# Reading a nanobody interface on ribosomal protein uL22

The target was uL22, a protein of the large ribosomal subunit, from Planctomycetota. The modelled site spanned helices and their connecting loops, mixing hydrophobic side chains with polar and basic ones.

Target sequence: MAQIRSESKFVRISSSKLKTTADLIRGQRIRLAQQSLEYLPNRGAKLLRKCLASLVANAEDRGVRNADNLVLTKVEIGTGPIMRRIRPMSRGQAFVIRKRLSHIFMAVDVPELS

Starting nanobody: QVQLVESGGGLVQAGGSLRLSCTASGRTSGILVFAWFRQAPGKERDRVSAILLKGGIIWYHDSVKGRFTISRDNAKNTVYLQMNSLKPEDTAVYYCAALVREDDDDDDLDWYWGQGTQVTVSS

Predicted complex (target, then binder):
């Protein structure tokens, strides 16, 4: 079995917001996972759908046919760095706003390709 | 804010059938997904089936395909799991779950869980 992977690093969303949706799609066939993400309204679903589209493209580049029948066996969410943003307010003052970044890792296993 | 109550579990002989029900109450307008999970002693909780309310997309774990059927009654906020051709390995506590969009400005989803209902399949 060969592994085909995709990742989206430094996405602007907390890992907890991604994990609830990641847990829904882990173990689904890619076709069903794509459909599920299409019907979910949250930003985490949009980010996961983008990473899943890259996974499919990587599989097709490696010669996999019918990639959407593969099982999405790995959906992992990593905690990334905190991004600091400075928001100005009254003259001479600023707030520091902290935003956690996350990483998305996806993989499928495929039979070895020739 | 969402309460889920399961019913329909029990003891059944192998090859038999059970129908689980789960009724949602509280602030149910944010429910996006109903799902059934199960957990056997000493094992991790596994997703058995799910139904996305928008679009009607249904998923089944491979171990239950063709034997279990998820359905819902929109008017009653109720989801069902019809379990046919039961096997001893189906013995577990079955949990109803709902994936719910919170009523804040964040685009957060959370899982809400019922207390579970025991299903025991004897050989």
């Amino acid at each position: 079995m060969a592994q085909i992977r995709s990742e989206s690093k430094f996405v602007r969303i907390s890992s907890s917001k991604l994990k609830t949706t990641a847990d829904l799609i882990r173990g689904q066939r890619i076709r069903l996972a794509q459909q599920s993400l299409e019907y979910l309204p949250n930003r985490g679903a949009k980010l996961l759908r983008k990473c899943l589209a890259s996974l499919v493209a990587n599989a097709e580049d490696r010669g996999v046919r019918n990639a959407d029948n593969l099982v999405l066996t790995k959906v992992e969410i990593g905690t990334g760095p905190i991004m600091r943003r400075i928001r100005p307010m009254s003259r001479g003052q600023a707030f520091v706003i902290r935003k956690r970044l996350s990483h998305i890792f996806m993989a499928v296993d495929v039979p070895e390709l020739s | 804010q969402v309460q889920l109550v399961e019913s329909g579990g029990g003891l059944v002989q192998a090859g038999g059938s059970l129908r689980l029900s789960c009724t949602a109450s509280g602030r149910t307008s944010g429910i996006l997904v109903f799902a059934w999970f199960r957990q056997a002693p000493g094992k991790e909780r596994d997703r058995v089936s799910a139904i996305l309310l928008k679009g009607g997309i249904i998923w089944y774990h491979d171990s239950v395909k063709g034997r279990f059927t998820i359905s819902r009654d929109n008017a009653k906020n109720t989801v069902y799991l019809q379990m046919n051709s039961l096997k001893p390995e189906d013995t577990a506590v079955y949990y109803c779950a709902a994936l719910v969009r919170e009523d804040d400005d964040d685009d957060d989803l959370d899982w809400y869980w019922g207390q579970g209902t025991q299903v025991t399949v004897s050989s």

Residues are numbered sequentially along each chain, not by an antibody scheme. Every structure and outcome here reflects a computational model's view of the interface, and none was measured in a lab. Each step made substitutions in the reference, the best design up to that point.

## CDR3 near the target's T20 and N42

Step 1 made L109S and W111Y in the binder's CDR3. L109 had rested on target N42, while W111 covered target L24 and hydrogen-bonded to the T20 backbone. The variant's predicted engagement with the target faded sharply. No reliable pose emerged, perhaps because both replacements offered less nonpolar surface.

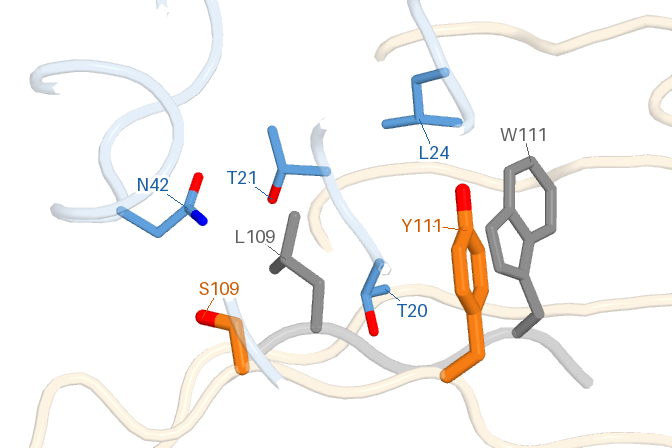
L109S and W111Y, with old side chains in gray, new ones in orange, and target T20, T21, L24 and N42 in blue. Only one of the repeated predictions is pictured each time, with dashes for its possible hydrogen bonds; the discussion ignores those that don't recur across predictions.

Step 2 paired K54V with L109D, replacing residues that lay against target Y39 and N42, respectively. Carrying these, the binder formed a modelled interaction far weaker than the reference's. Its placement was uncertain, though partly burying an aspartate could have been costly.

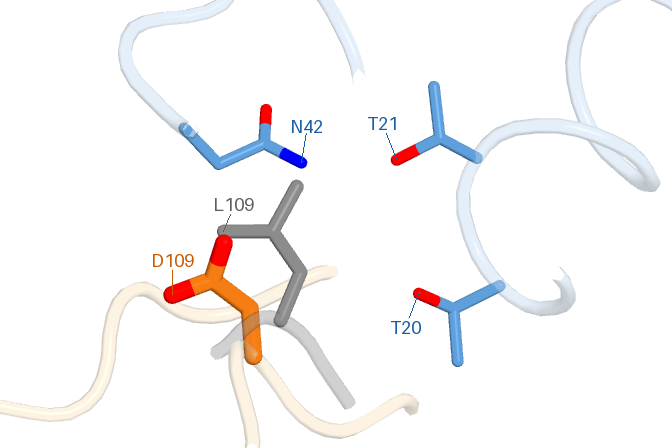
L109D, overlaid on the reference pose, near target T20, T21 and N42.

Step 3 tried D108H and L109R, where D108 had formed a salt bridge with target K17 and L109 had met target N42. Binding was expected to be weaker than the reference's. H108 found no stable partner, R109 only grazed target S16 and T20, and binder D107 lost its hydrogen bond to the target's R43 backbone. Removing an acid and adding a base beside a lysine was plausibly unfavorable.

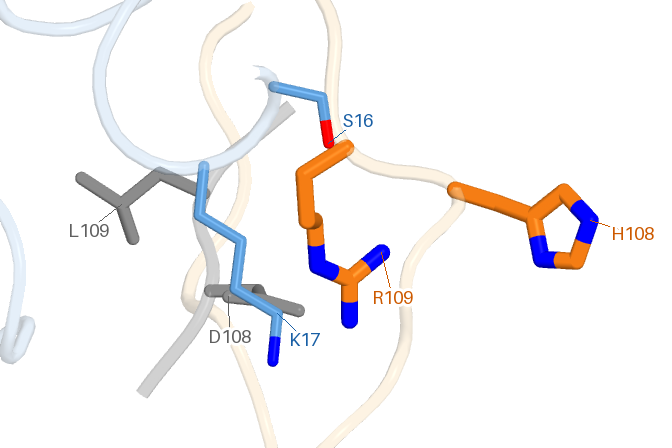
D108H and L109R near target S16 and K17, with the old binder overlaid on the new pose.

## The helix under CDR2 and the edges of CDR3

Step 4 introduced L52K and D110L. Binder L52 had sat on target S36, while D110 had no consistent contact. Per the model, the pair probably impaired recognition severely. The binder could not be placed with confidence, possibly because lysine brought charge into a tightly packed spot.

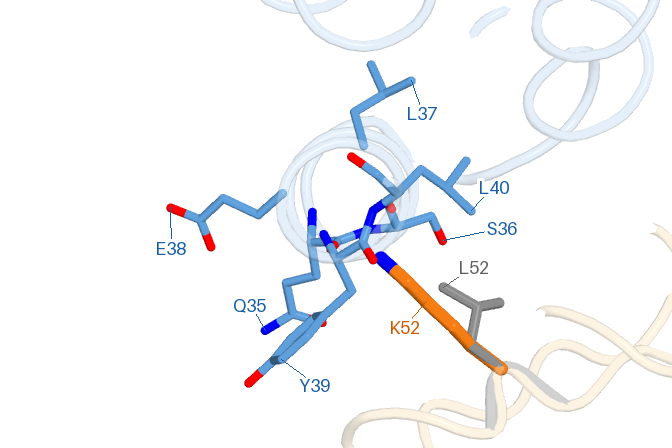
L52K, overlaid on the reference pose, beside target Q35 through L40.

Step 5 combined K54R and D107N. K54 had leaned on target Y39, and D107 had touched target R43 and bonded to its backbone. The model indicated improved binding, and this variant became the reference. R54 kept the Y39 contact and added a backbone hydrogen bond to it, while N107 settled against target P41 and N42. Binder L109 also reached target L40, although binder R101 loosened from P41. Either substitution could have improved the fit.

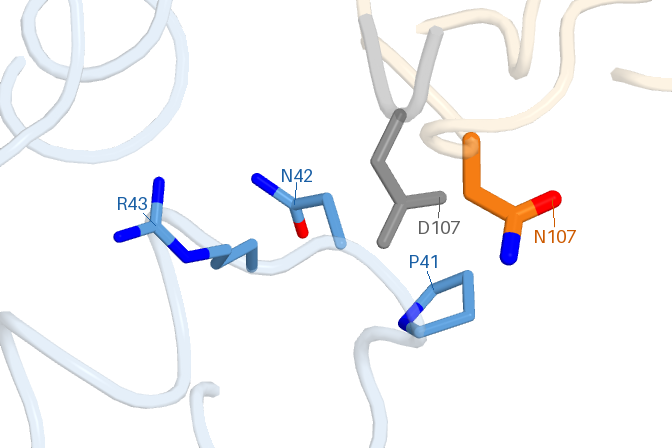
D107N beside target P41, N42 and R43.

Step 6 made I57L and D108W. I57 had contacted target L32 and Q35, and D108 had paired with target K17. Engagement likely faded, according to the prediction. L57 retained only Q35, and W108 lay against target S16 and K17 without a salt bridge. The added bulk apparently did not make up for what was lost.

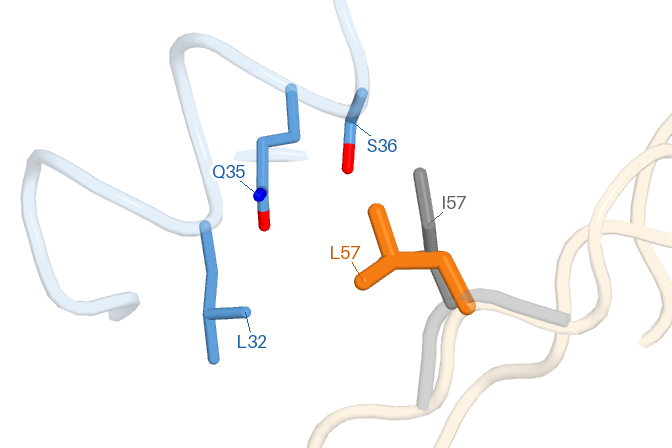
I57L beside target L32, Q35 and S36.

Step 7 tested R54S and L99F. R54 had engaged target Y39, while L99 only brushed target T20 and L24. With these substitutions, the computed interaction was much weaker than the reference's. There was no dependable pose, but serine may have been too short for Y39, or phenylalanine too large for its space.

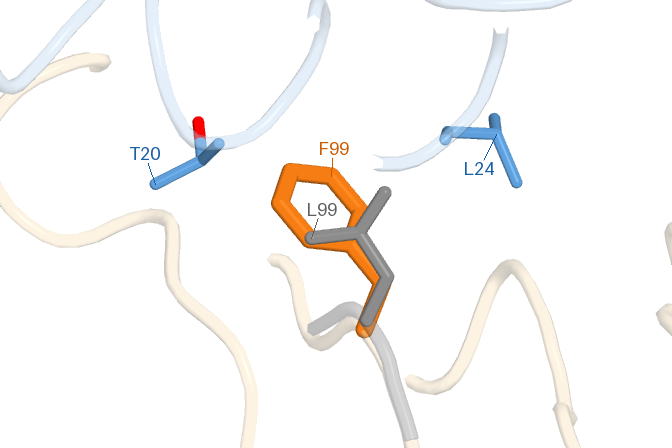
L99F, overlaid on the reference pose, near target T20 and L24.

Step 8 brought in I58M and N107F. I58 had skimmed target L32, and N107 had rested on target P41 and N42. Expected binding was far weaker than the reference's. The model settled on no clear arrangement, so a poor fit of the aromatic ring against that loop remained a guess.

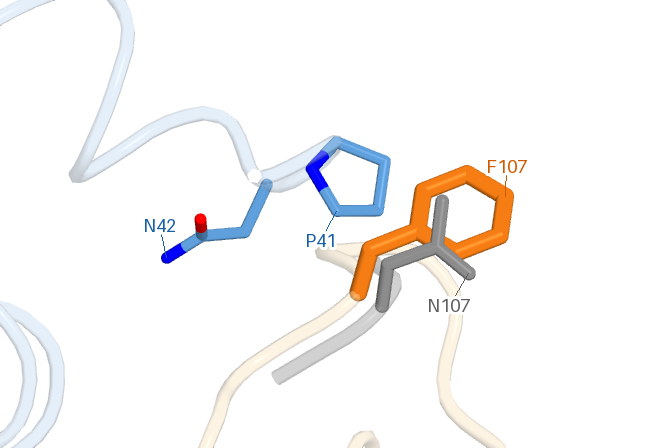
N107F beside target P41 and N42.

Step 9 joined I57T to R101D. I57 had lain on target L32 and Q35, while R101 just reached target P41. In the model's view, recognition probably suffered greatly. No trustworthy pose resulted, though a smaller, more polar residue at 57 might have covered the target's leucine less well.

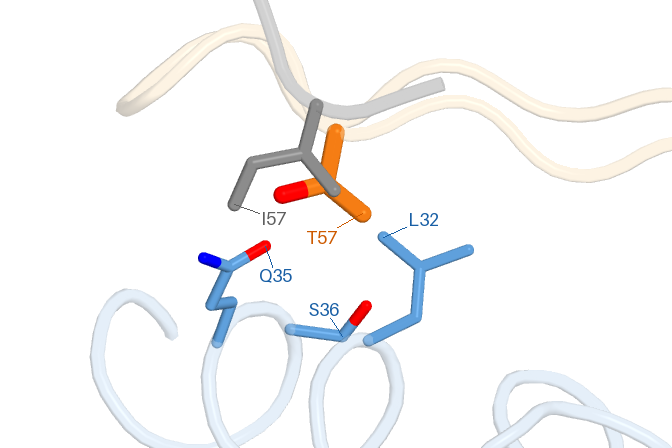
I57T beside target L32, Q35 and S36.

## Around the target's L24 and L40

Step 10 made L32F and L52F in the binder. Its L32 had touched target L40 and P41, and its L52 target S36 and Y39. The model reported greatly impaired binding. F32 kept only P41, while F52 met target L24, S36 and L40. Elsewhere, binder D62 lost a salt bridge with target R29. The larger rings may have disturbed neighboring contacts even as F52 made new ones.

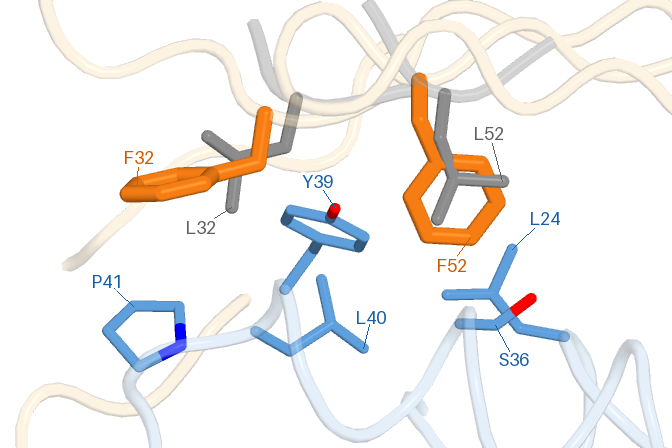
L52F and L32F among target L24, S36, Y39, L40 and P41.

Step 11 tried I58E and L109D. I58 had lightly touched target L32, whereas L109 contacted target L40 and N42 and made a backbone hydrogen bond to T20. Predicted engagement fell steeply. The pose shifted, with E58 lacking a steady partner and D109 retaining only N42. Binder L32 left target L40, and binder V33 moved from target L24 to L40. Aspartate probably could not stand in for leucine on this nonpolar patch.

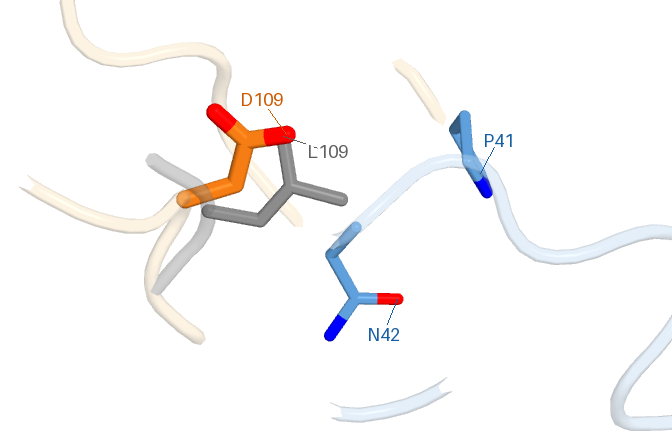
L109D near target P41 and N42, with the old binder overlaid on the new pose.

Step 12 paired V33Y with L52F. V33 had sat against target L24, and L52 against target S36 and Y39. The binder carrying both formed a far weaker predicted interaction than the reference. Its position was unresolved, but crowding was again a reasonable suspicion.

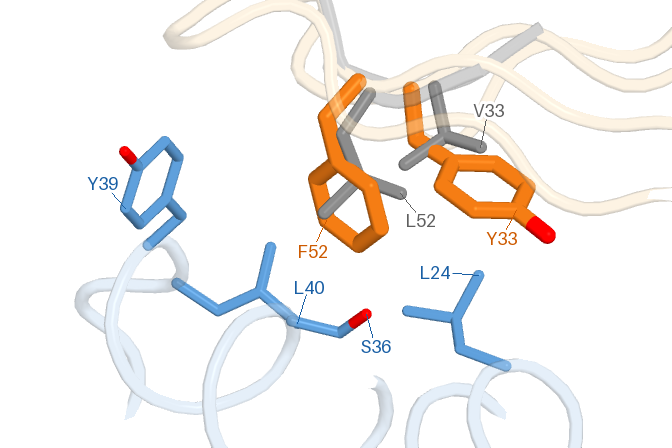
L52F and V33Y among target L24, S36, Y39 and L40.

Step 13 introduced L32S and L109Y. Both binder leucines had touched target L40, with L32 also meeting P41 and L109 meeting N42 and T20. Binding was expected to fall well below the reference's. In a shifted pose, S32 grazed target P41 and Y109 lay on P41 and N42. Neither held L40, and a new salt bridge from binder D110 to target K17 apparently could not compensate.

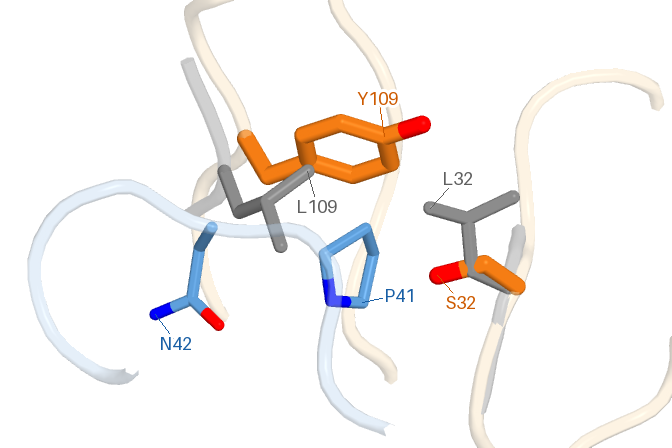
L109Y and L32S near target P41 and N42, with the old binder overlaid on the new pose.

## The binder's tryptophans and the CDR2 flank

Step 14 combined R101I and W111S. R101 had brushed target P41, while W111 covered target T20 and L24 and bonded to the T20 backbone. Per the model, recognition was probably much impaired. I101 skimmed target P41 and N42, and S111 scarcely reached T20. Losing the broad indole ring and its hydrogen bond seemed the likelier cause.

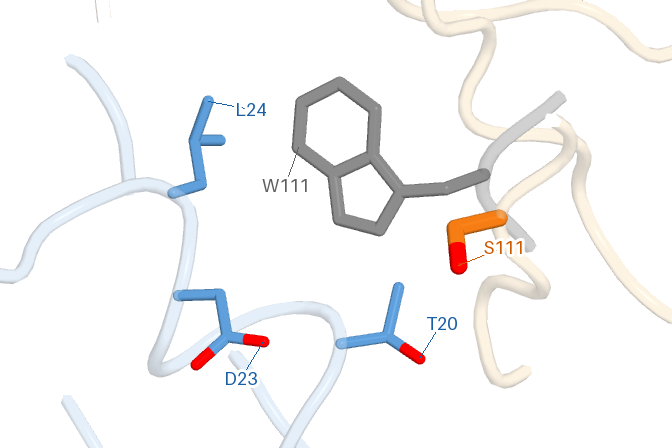
W111S beside target T20, D23 and L24.

Step 15 made F34Y and W59Y. F34 had no stable target contact, whereas W59 touched target G27, Q28 and L32 and bonded to the G27 backbone. The prediction was improved binding, and both substitutions entered the reference. Y34 still had no steady partner, and Y59 kept only Q28 and L32. These contacts did not explain the gain.

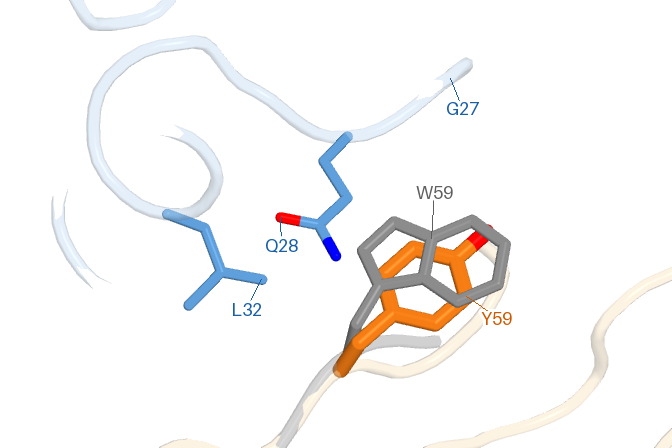
W59Y beside target G27, Q28 and L32.

Step 16 tested L52Y and W111Q. L52 had rested on target S36, and W111 on target T20 and L24. Modelled engagement dropped markedly. Y52 hydrogen-bonded to S36 and reached target L40, but Q111 lost L24, and neither it nor binder L109 kept a hydrogen bond to T20. Those losses may have outweighed the tyrosine's new contacts.

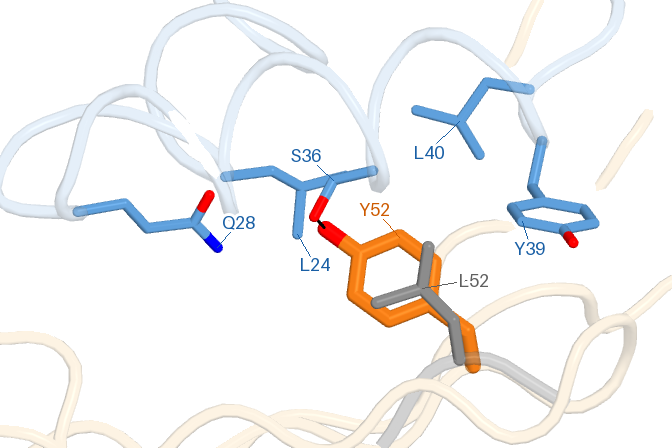
L52Y among target L24, Q28, S36, Y39 and L40.

Step 17 tried R54E and E102L. By then R54 only grazed target Y39, and E102 had no consistent contact. Carrying these, the binder formed a stronger predicted interaction than the reference and replaced it. E54 lay against Y39, while L102 found no steady partner. Closer packing or an acid better suited to this basic target might have helped, though the two substitutions were never separated.

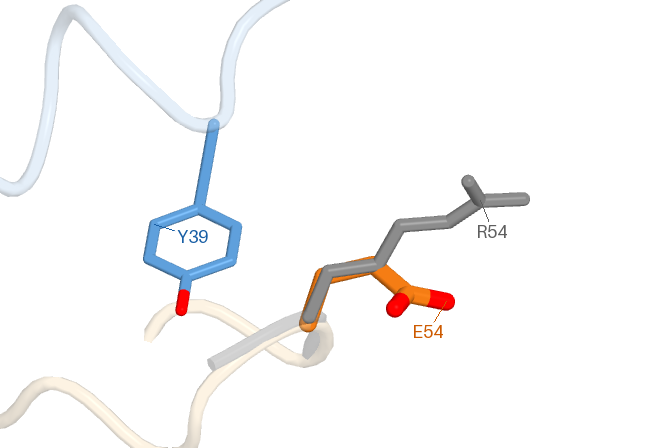
R54E beside target Y39.

Step 18 paired D110N with W111L. D110 had just touched target T20, while W111 still bonded to T20 and covered target L24. Binding was expected to be far weaker than the reference's. No reliable pose emerged, but the outcome suggested that a hydrophobic side chain alone might not replace tryptophan.

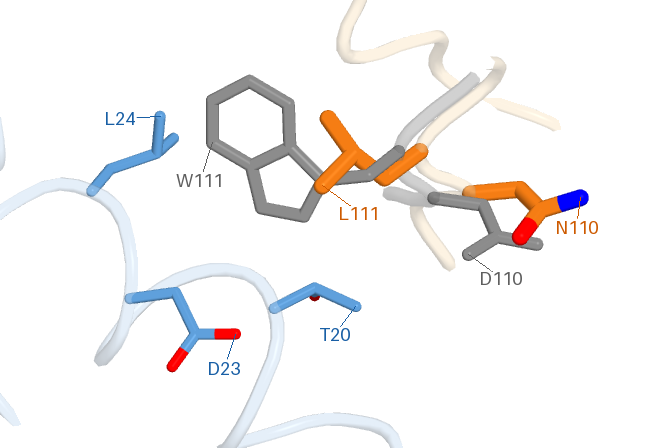
W111L and D110N beside target T20, D23 and L24.

## What this surface of uL22 wants

The best design came from step 17 and carried F34Y, K54E (by way of arginine), W59Y, E102L and D107N. Its predicted binding was far better than the start's, with a confidently modelled interface.

Final nanobody: QVQLVESGGGLVQAGGSLRLSCTASGRTSGILVYAWFRQAPGKERDRVSAILLEGGIIYYHDSVKGRFTISRDNAKNTVYLQMNSLKPEDTAVYYCAALVRLDDDDNDLDWYWGQGTQVTVSS

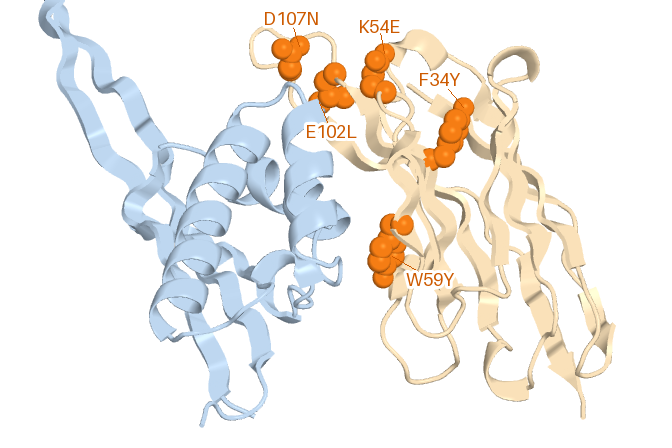
The whole final complex, with the target in pale blue, the binder in pale orange and side chains that differ from the start as orange spheres.

The predictions favored aliphatic side chains at binder L32, V33, L52 and L109, around target L24, S36 and L40, and isoleucine at 57 against target L32 and Q35. They also favored W111, which combined coverage of target L24 with a hydrogen bond to the T20 backbone. Framework R47 bonded to the backbone of target D23, L24 and R26, but was never varied.

Around that center, the preferred design set binder D106 and D108 against target K17, and binder D62 against target R29. A long side chain of either charge at 54 appeared to suit target Y39, with tyrosine at 59 beside target Q28 and asparagine at 107 beside target P41.

The predictions disfavored variants that replaced W111 or L109, put a ring or a charge at 52, or removed the acid at 108. Because substitutions always came in pairs, each preference for a single position remained an inference.